Researcher: The target is an H-type lectin domain-containing protein from Fusobacterium, possibly just one domain of it.

Target sequence: MENLFRVENKDVTSRVTNCKNAALKKIKIDRLCIMQFIITSEAAASINNKCTIYFDESFTDTPFVVLTDNNSGTNQVTSPSLDWAETTRITVSNFAGSFTLMAIGYI

Starting minibinder: MKEAIEKLKEFLEELKKGNFKKYKKKVNPKDFEDMSNEDKLELIMSWLLQMLEAGKVDVEFIEEIVENILEYLEEQ

A model of the two together, with the target as the first chain:
């Protein structure tokens, strides 16, 4: 039976700076790769709080990235924002609590 | 796998019409690594919908991704 859709589900806390926890769920088909990160911050939000996510494999071109704040029903001071996306990493600023990041591209 | 390909073709046609609200978003299953190929495809469609609804990606990008998946699957 061929495995057309390759999946991974792993702890990637060591690949993410300034986080308490980071998990990766990944689906690959042919050269397409979709990564879903769920990242919990170490500290309360501030405008200088940066998180760098190093991918476990590189995209051939800059991936497309969507960031979702997972903090609902609470008073938030800041919201996380995408600073920079590269073939090997993503930088996010102003994060607190938890966020989900989706990256899609080709490997 | 034939049924999953037909679902993906329908998804593409509805994207082209702007008609994607009828598709149900899925949460990640607890047994993520044990999904069938059909479940994996449906989860991909759900993830693509989530990206589209976040407002940061246009529908033509999502259509191109879906078209590439279909092309690959039909070559298998």
């Amino acid at each position: 039976m061929e495995n057309l859709f390759r999946v991974e589900n792993k702890d990637v806390t060591s690949r993410v700076t300034n986080c308490k926890n980071a998990a990766l769920k990944k689906i690959k088909i042919d050269r397409l790769c979709i990564m879903q990160f769920i990242i919990t911050s170490e500290a309360a939000a501030s405008i200088n709080n940066k998180c760098t996510i190093y991918f476990d494999e590189s995209f051939t071109d800059t991936p497309f990235v969507v960031l979702t704040d997972n903090n609902s029903g609470t008073n938030q001071v800041t919201s996380p924002s995408l600073d920079w996306a590269e073939t090997t990493r993503i930088t996010v600023s102003n994060f607190a609590g938890s966020f989900t990041l989706m990256a899609i591209g080709y490997i | 796998m034939k049924e999953a390909i037909e679902k993906l073709k329908e998804f593409l046609e509805e994207l082209k019409k702007g008609n994607f609200k009828k598709y149900k978003k899925k949460v990640n299953p607890k047994d993520f690594e044990d999904m069938s190929n059909e479940d994996k495809l449906e989860l991909i469609m759900s993830w693509l919908l989530q990206m589209l609804e976040a407002g940061k990606v246009d529908v033509e990008f999502i259509e191109e991704i879906v078209e590439n998946i279909l092309e690959y699957l039909e070559e298998q």

Modeller: All structures and outcomes here are computed predictions, with nothing measured in a lab.

Researcher: Is K40M, in the binder's second helix, predicted to strengthen binding?

Modeller: No, predicted binding gets far weaker. Lys40 hydrogen-bonds to the backbone of the target's Phe5 and lies against Phe5 and Val7. Methionine touches target Phe5 and Ile27 but cannot donate that bond, and the binder shifts. The lysine may help hold it in position.

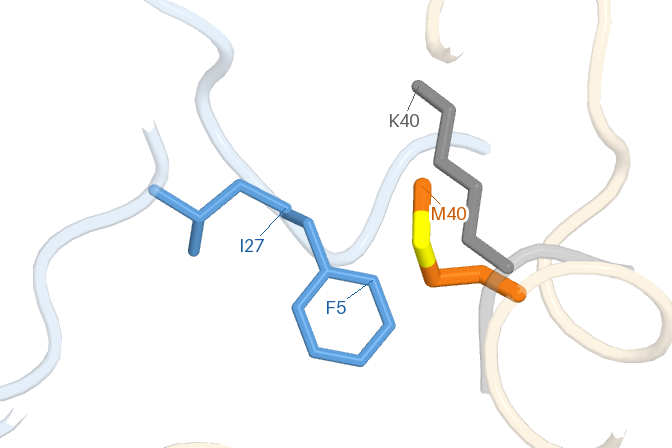
K40M by target Phe5 and Ile27, with the old binder overlaid on the new pose, the old side chain gray, the new one orange and target residues blue. In every panel, a dashed line is a polar contact in that particular model; the text counts only contacts that most of the models share.

Researcher: Would you keep or drop a variant with M1Q, E33V and L48I?

Modeller: Drop it; predicted binding suffers badly, and the binder has no reliable placement. In the starting design, its Met1 touches target Phe5, Glu33 hydrogen-bonds to the backbone of target Asn9, and Leu48 grazes target Ile104. No single mutation can be blamed.

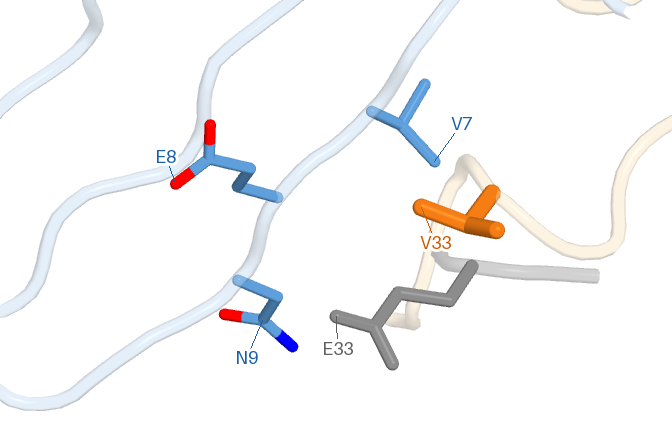
E33V overlaid on the earlier pose, near target Val7, Glu8 and Asn9.

Researcher: Claim: I44F, in the second helix, leaves modelled binding about equal to the running best. True or false?

Modeller: False; the variant is predicted to bind better and becomes the running best. Ile44 sits against the target's Phe5, Ile27 and Ile34. Phenylalanine keeps these and reaches Leu32 too, so the larger ring probably fills this hydrophobic patch more fully.

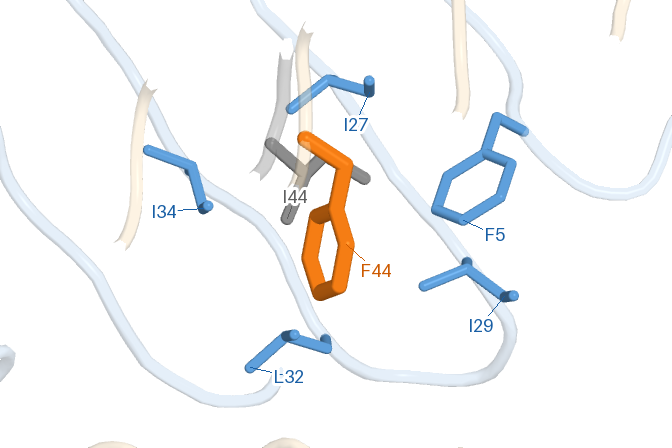
I44F among target Phe5, Ile27, Ile29, Leu32 and Ile34.

Researcher: Does I65M, in the third helix, strengthen the modelled hold on the target?

Modeller: No, predicted binding weakens. Ile65 meets the target's Leu32, Ile104 and Tyr106. Methionine misses Tyr106, and the binder's Asn68 loses its hydrogen bond to that tyrosine. The flexible chain may support this corner less well than branched isoleucine.

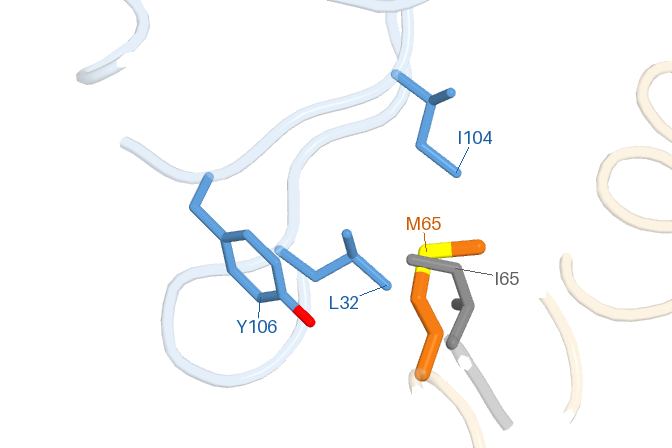
I65M beside target Leu32, Ile104 and Tyr106.

Researcher: Should F32I, in the loop before the second helix, strengthen binding?

Modeller: No, predicted binding stays about the same, so Phe32 stays. Isoleucine keeps the target's Val7, Asn9 and Lys25 but lets go of Glu8 and Lys26, and the binder's Lys40 loses its hydrogen bond. The ring seems dispensable, and that bond alone may not explain the lysine's value.

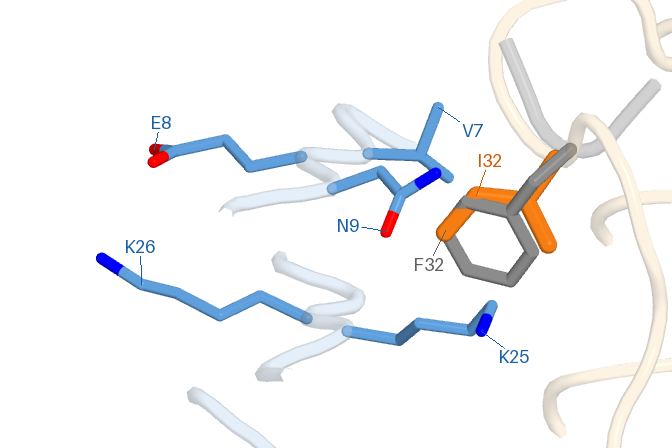
F32I near target Val7, Glu8, Asn9, Lys25 and Lys26.

Researcher: Would you keep or drop I65L?

Modeller: Drop it; predicted binding falls sharply. Like methionine, leucine retains target Leu32 and Ile104 but misses Tyr106. Leucine and isoleucine differ only in branching, so shape probably matters here. The contacts don't explain why leucine fares worse than methionine.

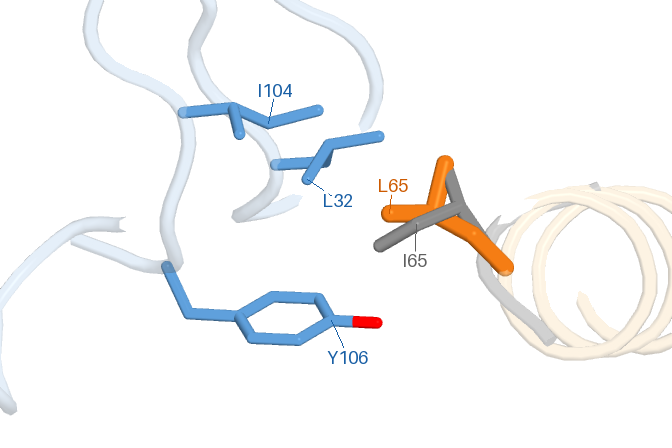
I65L beside target Leu32, Ile104 and Tyr106.

Researcher: Claim: L73F, late in the third helix, matches the running best in modelled binding. True or false?

Modeller: True, they are predicted to bind about equally, and Leu73 stays. Leucine touches the target's Leu4, and phenylalanine adds Phe5 and Ile29. Extra contact at this edge brings no evident benefit.

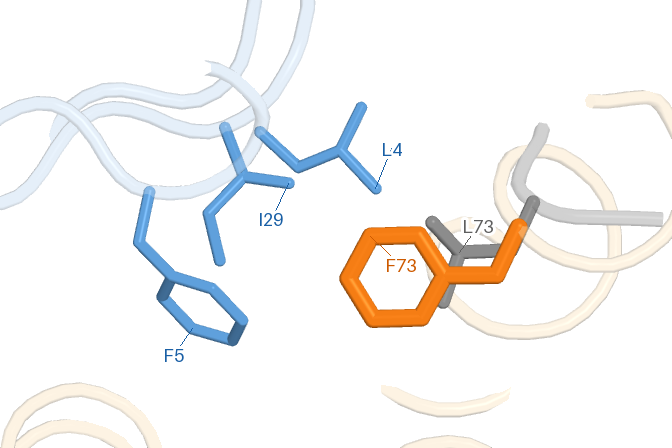
L73F near target Leu4, Phe5 and Ile29.

Researcher: Do K40E, I65L and N68Q together strengthen the modelled hold?

Modeller: No, predicted binding gets much weaker, and the binder shifts. Glu40 trades the backbone bond at target Phe5 for a hydrogen bond to Asn9 and a salt bridge with Lys25. Leu65 keeps only target Ile104, while Gln68 preserves the bond to target Tyr106. The new polar contacts don't rescue the set, and I65L is already costly alone.

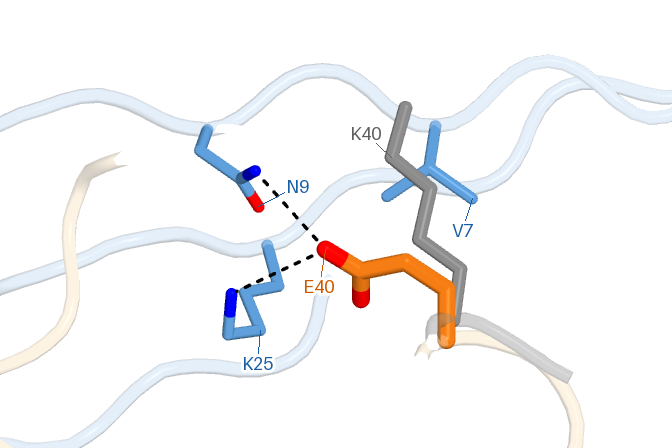
K40E by target Val7, Asn9 and Lys25, with the old binder overlaid on the new pose.

Researcher: Are N37D, M51F and K56A together expected to strengthen binding?

Modeller: Yes, predicted binding strengthens, and all three join I44F in the running best. In the second helix, Met51 touches the target's Val66, Met102 and Ile104, and phenylalanine adds Ile34 and Ala103. Asp37 meets target Met1, where asparagine only grazed Asn3. Lys56 has no lasting contact, and alanine brushes target Phe64, Val65 and Val66. Fuller hydrophobic packing at position 51 is a plausible cause, but it isn't isolated.

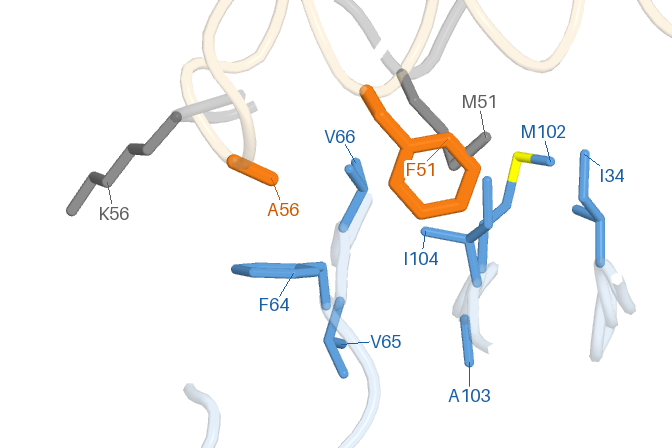
M51F and K56A near target Ile34, Phe64, Val66, Met102 and Ile104.

Researcher: Would you keep or drop E38F, in the second helix?

Modeller: Drop it; predicted binding suffers. Neither side chain has a lasting target contact, yet the binder's Glu33 loses target Asn9 and its Leu43 loses target Ile27. The effect is presumably indirect.

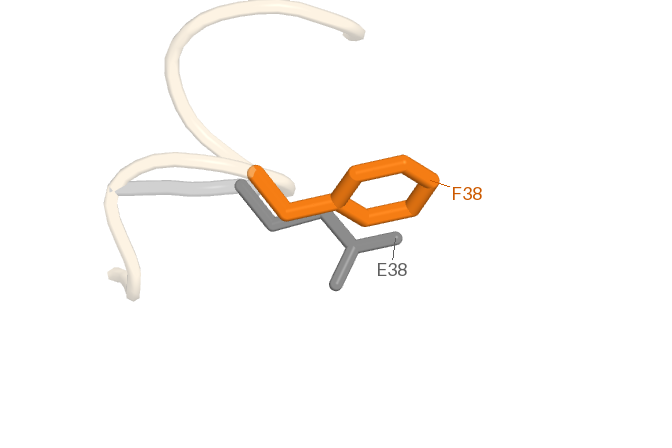
E38F with the old binder overlaid on the new pose and no target residue close enough to draw.

Researcher: Claim: E6K, L8V and F44M together leave modelled binding about equal. True or false?

Modeller: True, the prediction is about equal, so the running best stands. Positions 6 and 8, in the first helix, make no lasting target contact either way. Met44 keeps target Phe5 and Ile27 but gives up Ile29, Leu32 and Ile34. The contacts don't explain why that goes unpunished, though in this combination the ring appears replaceable.

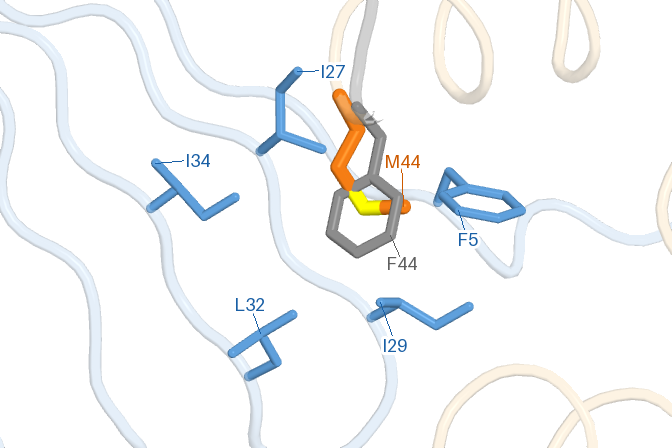
F44M among target Phe5, Ile27, Ile29, Leu32 and Ile34.

Researcher: Do M1F, F32Y and F51L strengthen the modelled hold?

Modeller: No, predicted binding gets far weaker. Phe1 touches target Leu4 just as methionine does. Tyr32 loses target Glu8 and Lys26, Leu51 loses target Val66 and Ala103, and the binder's Glu33 releases target Asn9. Thinner packing at position 51 could contribute, but the effects can't be separated.

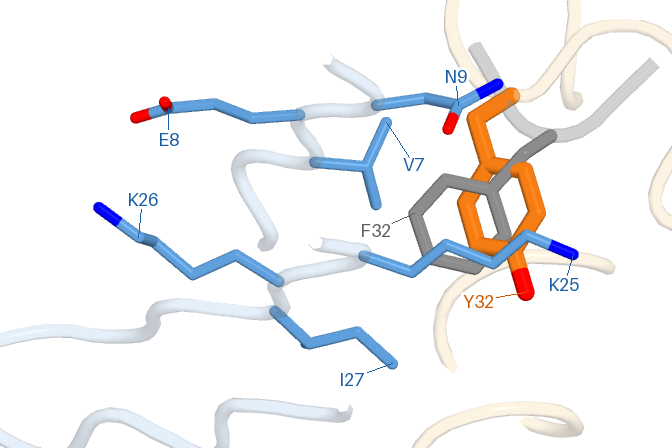
F32Y near target Val7, Glu8, Asn9, Lys25, Lys26 and Ile27.

Researcher: Is L73W predicted to strengthen binding?

Modeller: No, predicted binding gets weaker. Tryptophan adds the target's Phe5 and Ile29 to Leu4, as phenylalanine does, while the binder's Asp37 moves from target Met1 to Leu4. The bulkier ring may fit awkwardly, although the contacts don't establish that.

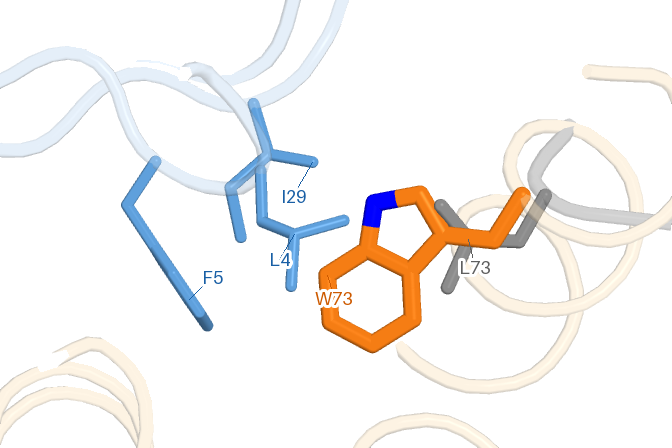
L73W near target Leu4, Phe5 and Ile29.

Researcher: Would you keep or drop F61L, in the third helix?

Modeller: Either way; predicted binding hardly moves, and Phe61 stays. Leucine gives up the target's Ile104 but still meets Phe64, which suggests a smaller hydrophobic side chain suffices.

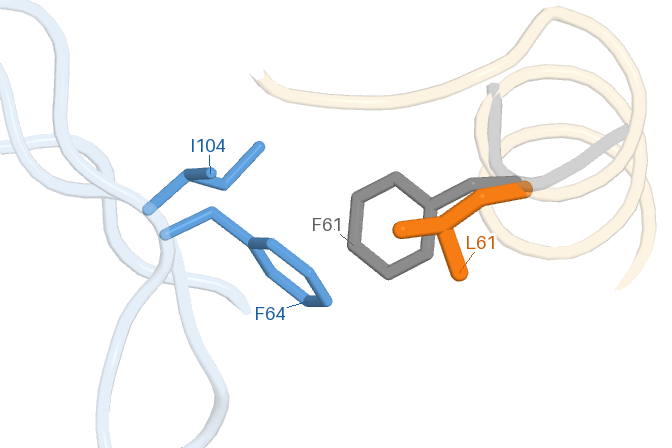
F61L beside target Phe64 and Ile104.

Researcher: Claim: a variant with E38R, L48A and L73Q equals the running best in modelled binding. True or false?

Modeller: False; it is predicted to bind worse. Arg38, like glutamate, has no lasting target contact. Leu48 grazes target Ile34 and Ile104, and alanine only Ile34. Gln73 swaps target Leu4 for Met1, and the binder's Phe44 loses target Ile29. Reduced hydrophobic packing may matter, but so may losing Glu38.

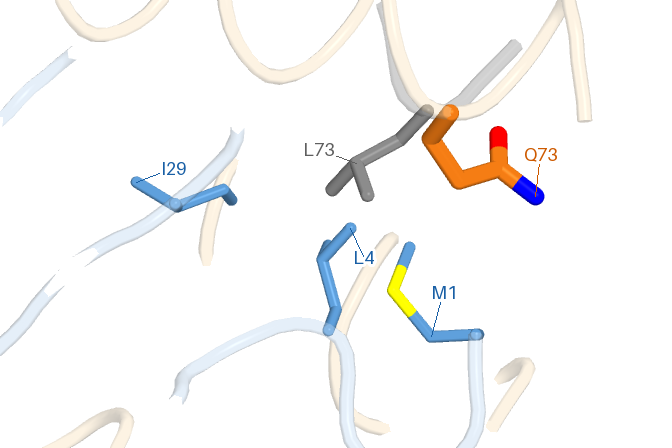
L73Q near target Met1, Leu4 and Ile29.

Researcher: Does E38Y strengthen the modelled hold?

Modeller: No, predicted binding weakens. Tyrosine makes no lasting target contact either, but the preceding loop's contacts change. The binder's Phe32 leaves target Glu8, Asn9 and Lys25 and meets Phe5, while its Glu33 gains contacts with target Val7 and Asn9. Both aromatics at position 38 may act by disturbing this loop.

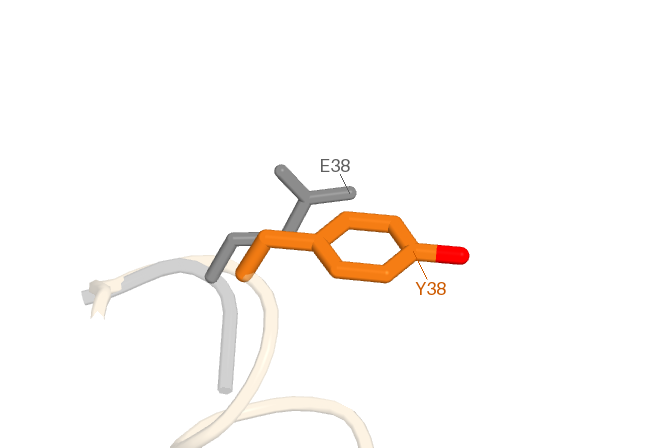
E38Y with the old binder overlaid on the new pose and no target residue close enough to draw.

Researcher: Should E33D, in that loop, strengthen binding?

Modeller: No, predicted binding stays about the same, and Glu33 stays. The shorter aspartate loses the hydrogen bond to the backbone of target Asn9 and only skims Val7, Glu8 and Asn9. That bond appears optional.

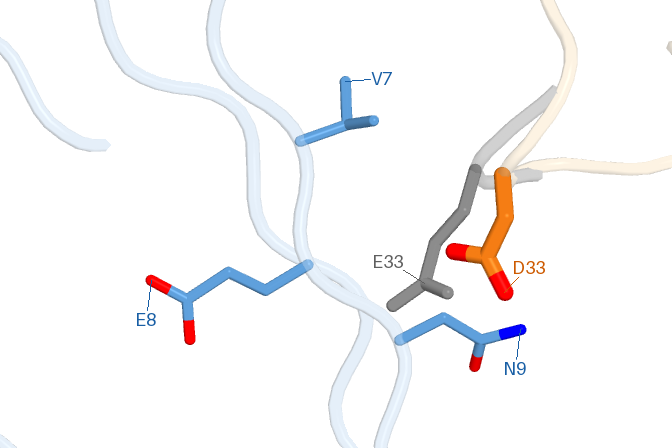
E33D near target Val7, Glu8 and Asn9.

Researcher: Would you keep or drop A4V, in the first helix?

Modeller: Either way; predicted binding doesn't shift, so Ala4 stays. Alanine grazes the target's Met1 and Leu4. Valine rests against Leu4, while the binder's Asp37 loses target Met1, perhaps an even trade.

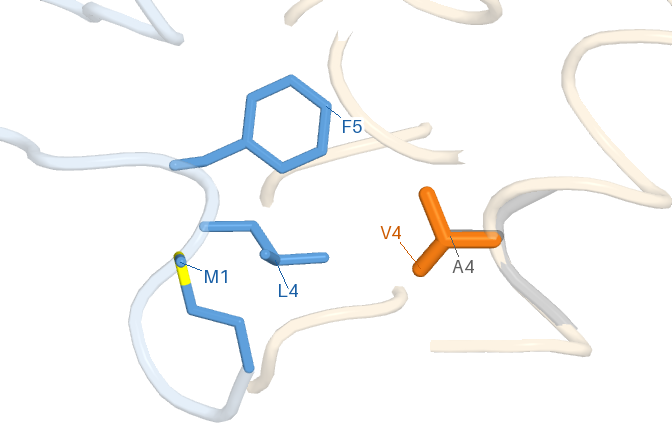
A4V near target Met1, Leu4 and Phe5.

Researcher: Which design is best overall?

Modeller: The one carrying N37D, I44F, M51F and K56A. It is predicted to bind far better than the start, with a confidently modelled interface.

Final sequence: MKEAIEKLKEFLEELKKGNFKKYKKKVNPKDFEDMSDEDKLELFMSWLLQFLEAGAVDVEFIEEIVENILEYLEEQ

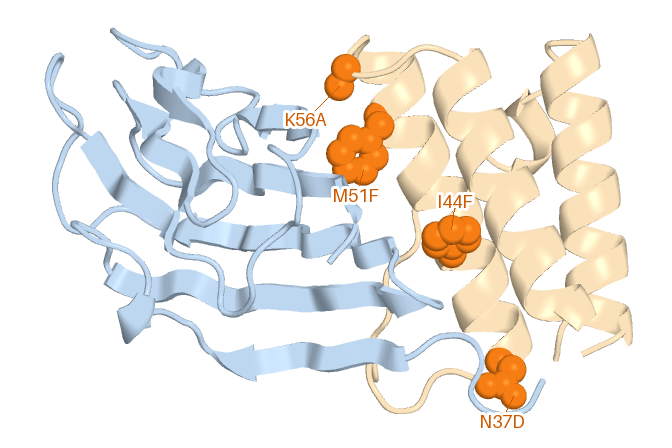
The final complex, with the target pale blue, the binder pale orange and side chains that differ from the start as orange spheres.

Researcher: What does this target want from a binder?

Modeller: The predictions favor large hydrophobic side chains on the second helix, covering the target's strands. Phe44 lies over target Phe5, Ile27, Ile29, Leu32 and Ile34, and Phe51 over Ile34, Val66, Met102, Ala103 and Ile104. Only Phe44 shows a gain on its own, and methionine can replace it in one combination. Between them, Trp47 spans target Lys25, Ile27, Ile34, Gln36 and Met102, though it is never varied.

The predictions also favor keeping the binder's Lys40 by the backbone of target Phe5, isoleucine at position 65 against target Leu32, and Glu38 despite its lack of direct contact. There is more latitude for isoleucine at binder position 32, aspartate at 33, leucine at 61, phenylalanine at 73 and valine at 4. They argue against methionine at 40, leucine or methionine at 65, phenylalanine or tyrosine at 38, and tryptophan at 73. Added bulk is favored within the central hydrophobic patch, while near the target's N-terminus it brings no predicted gain.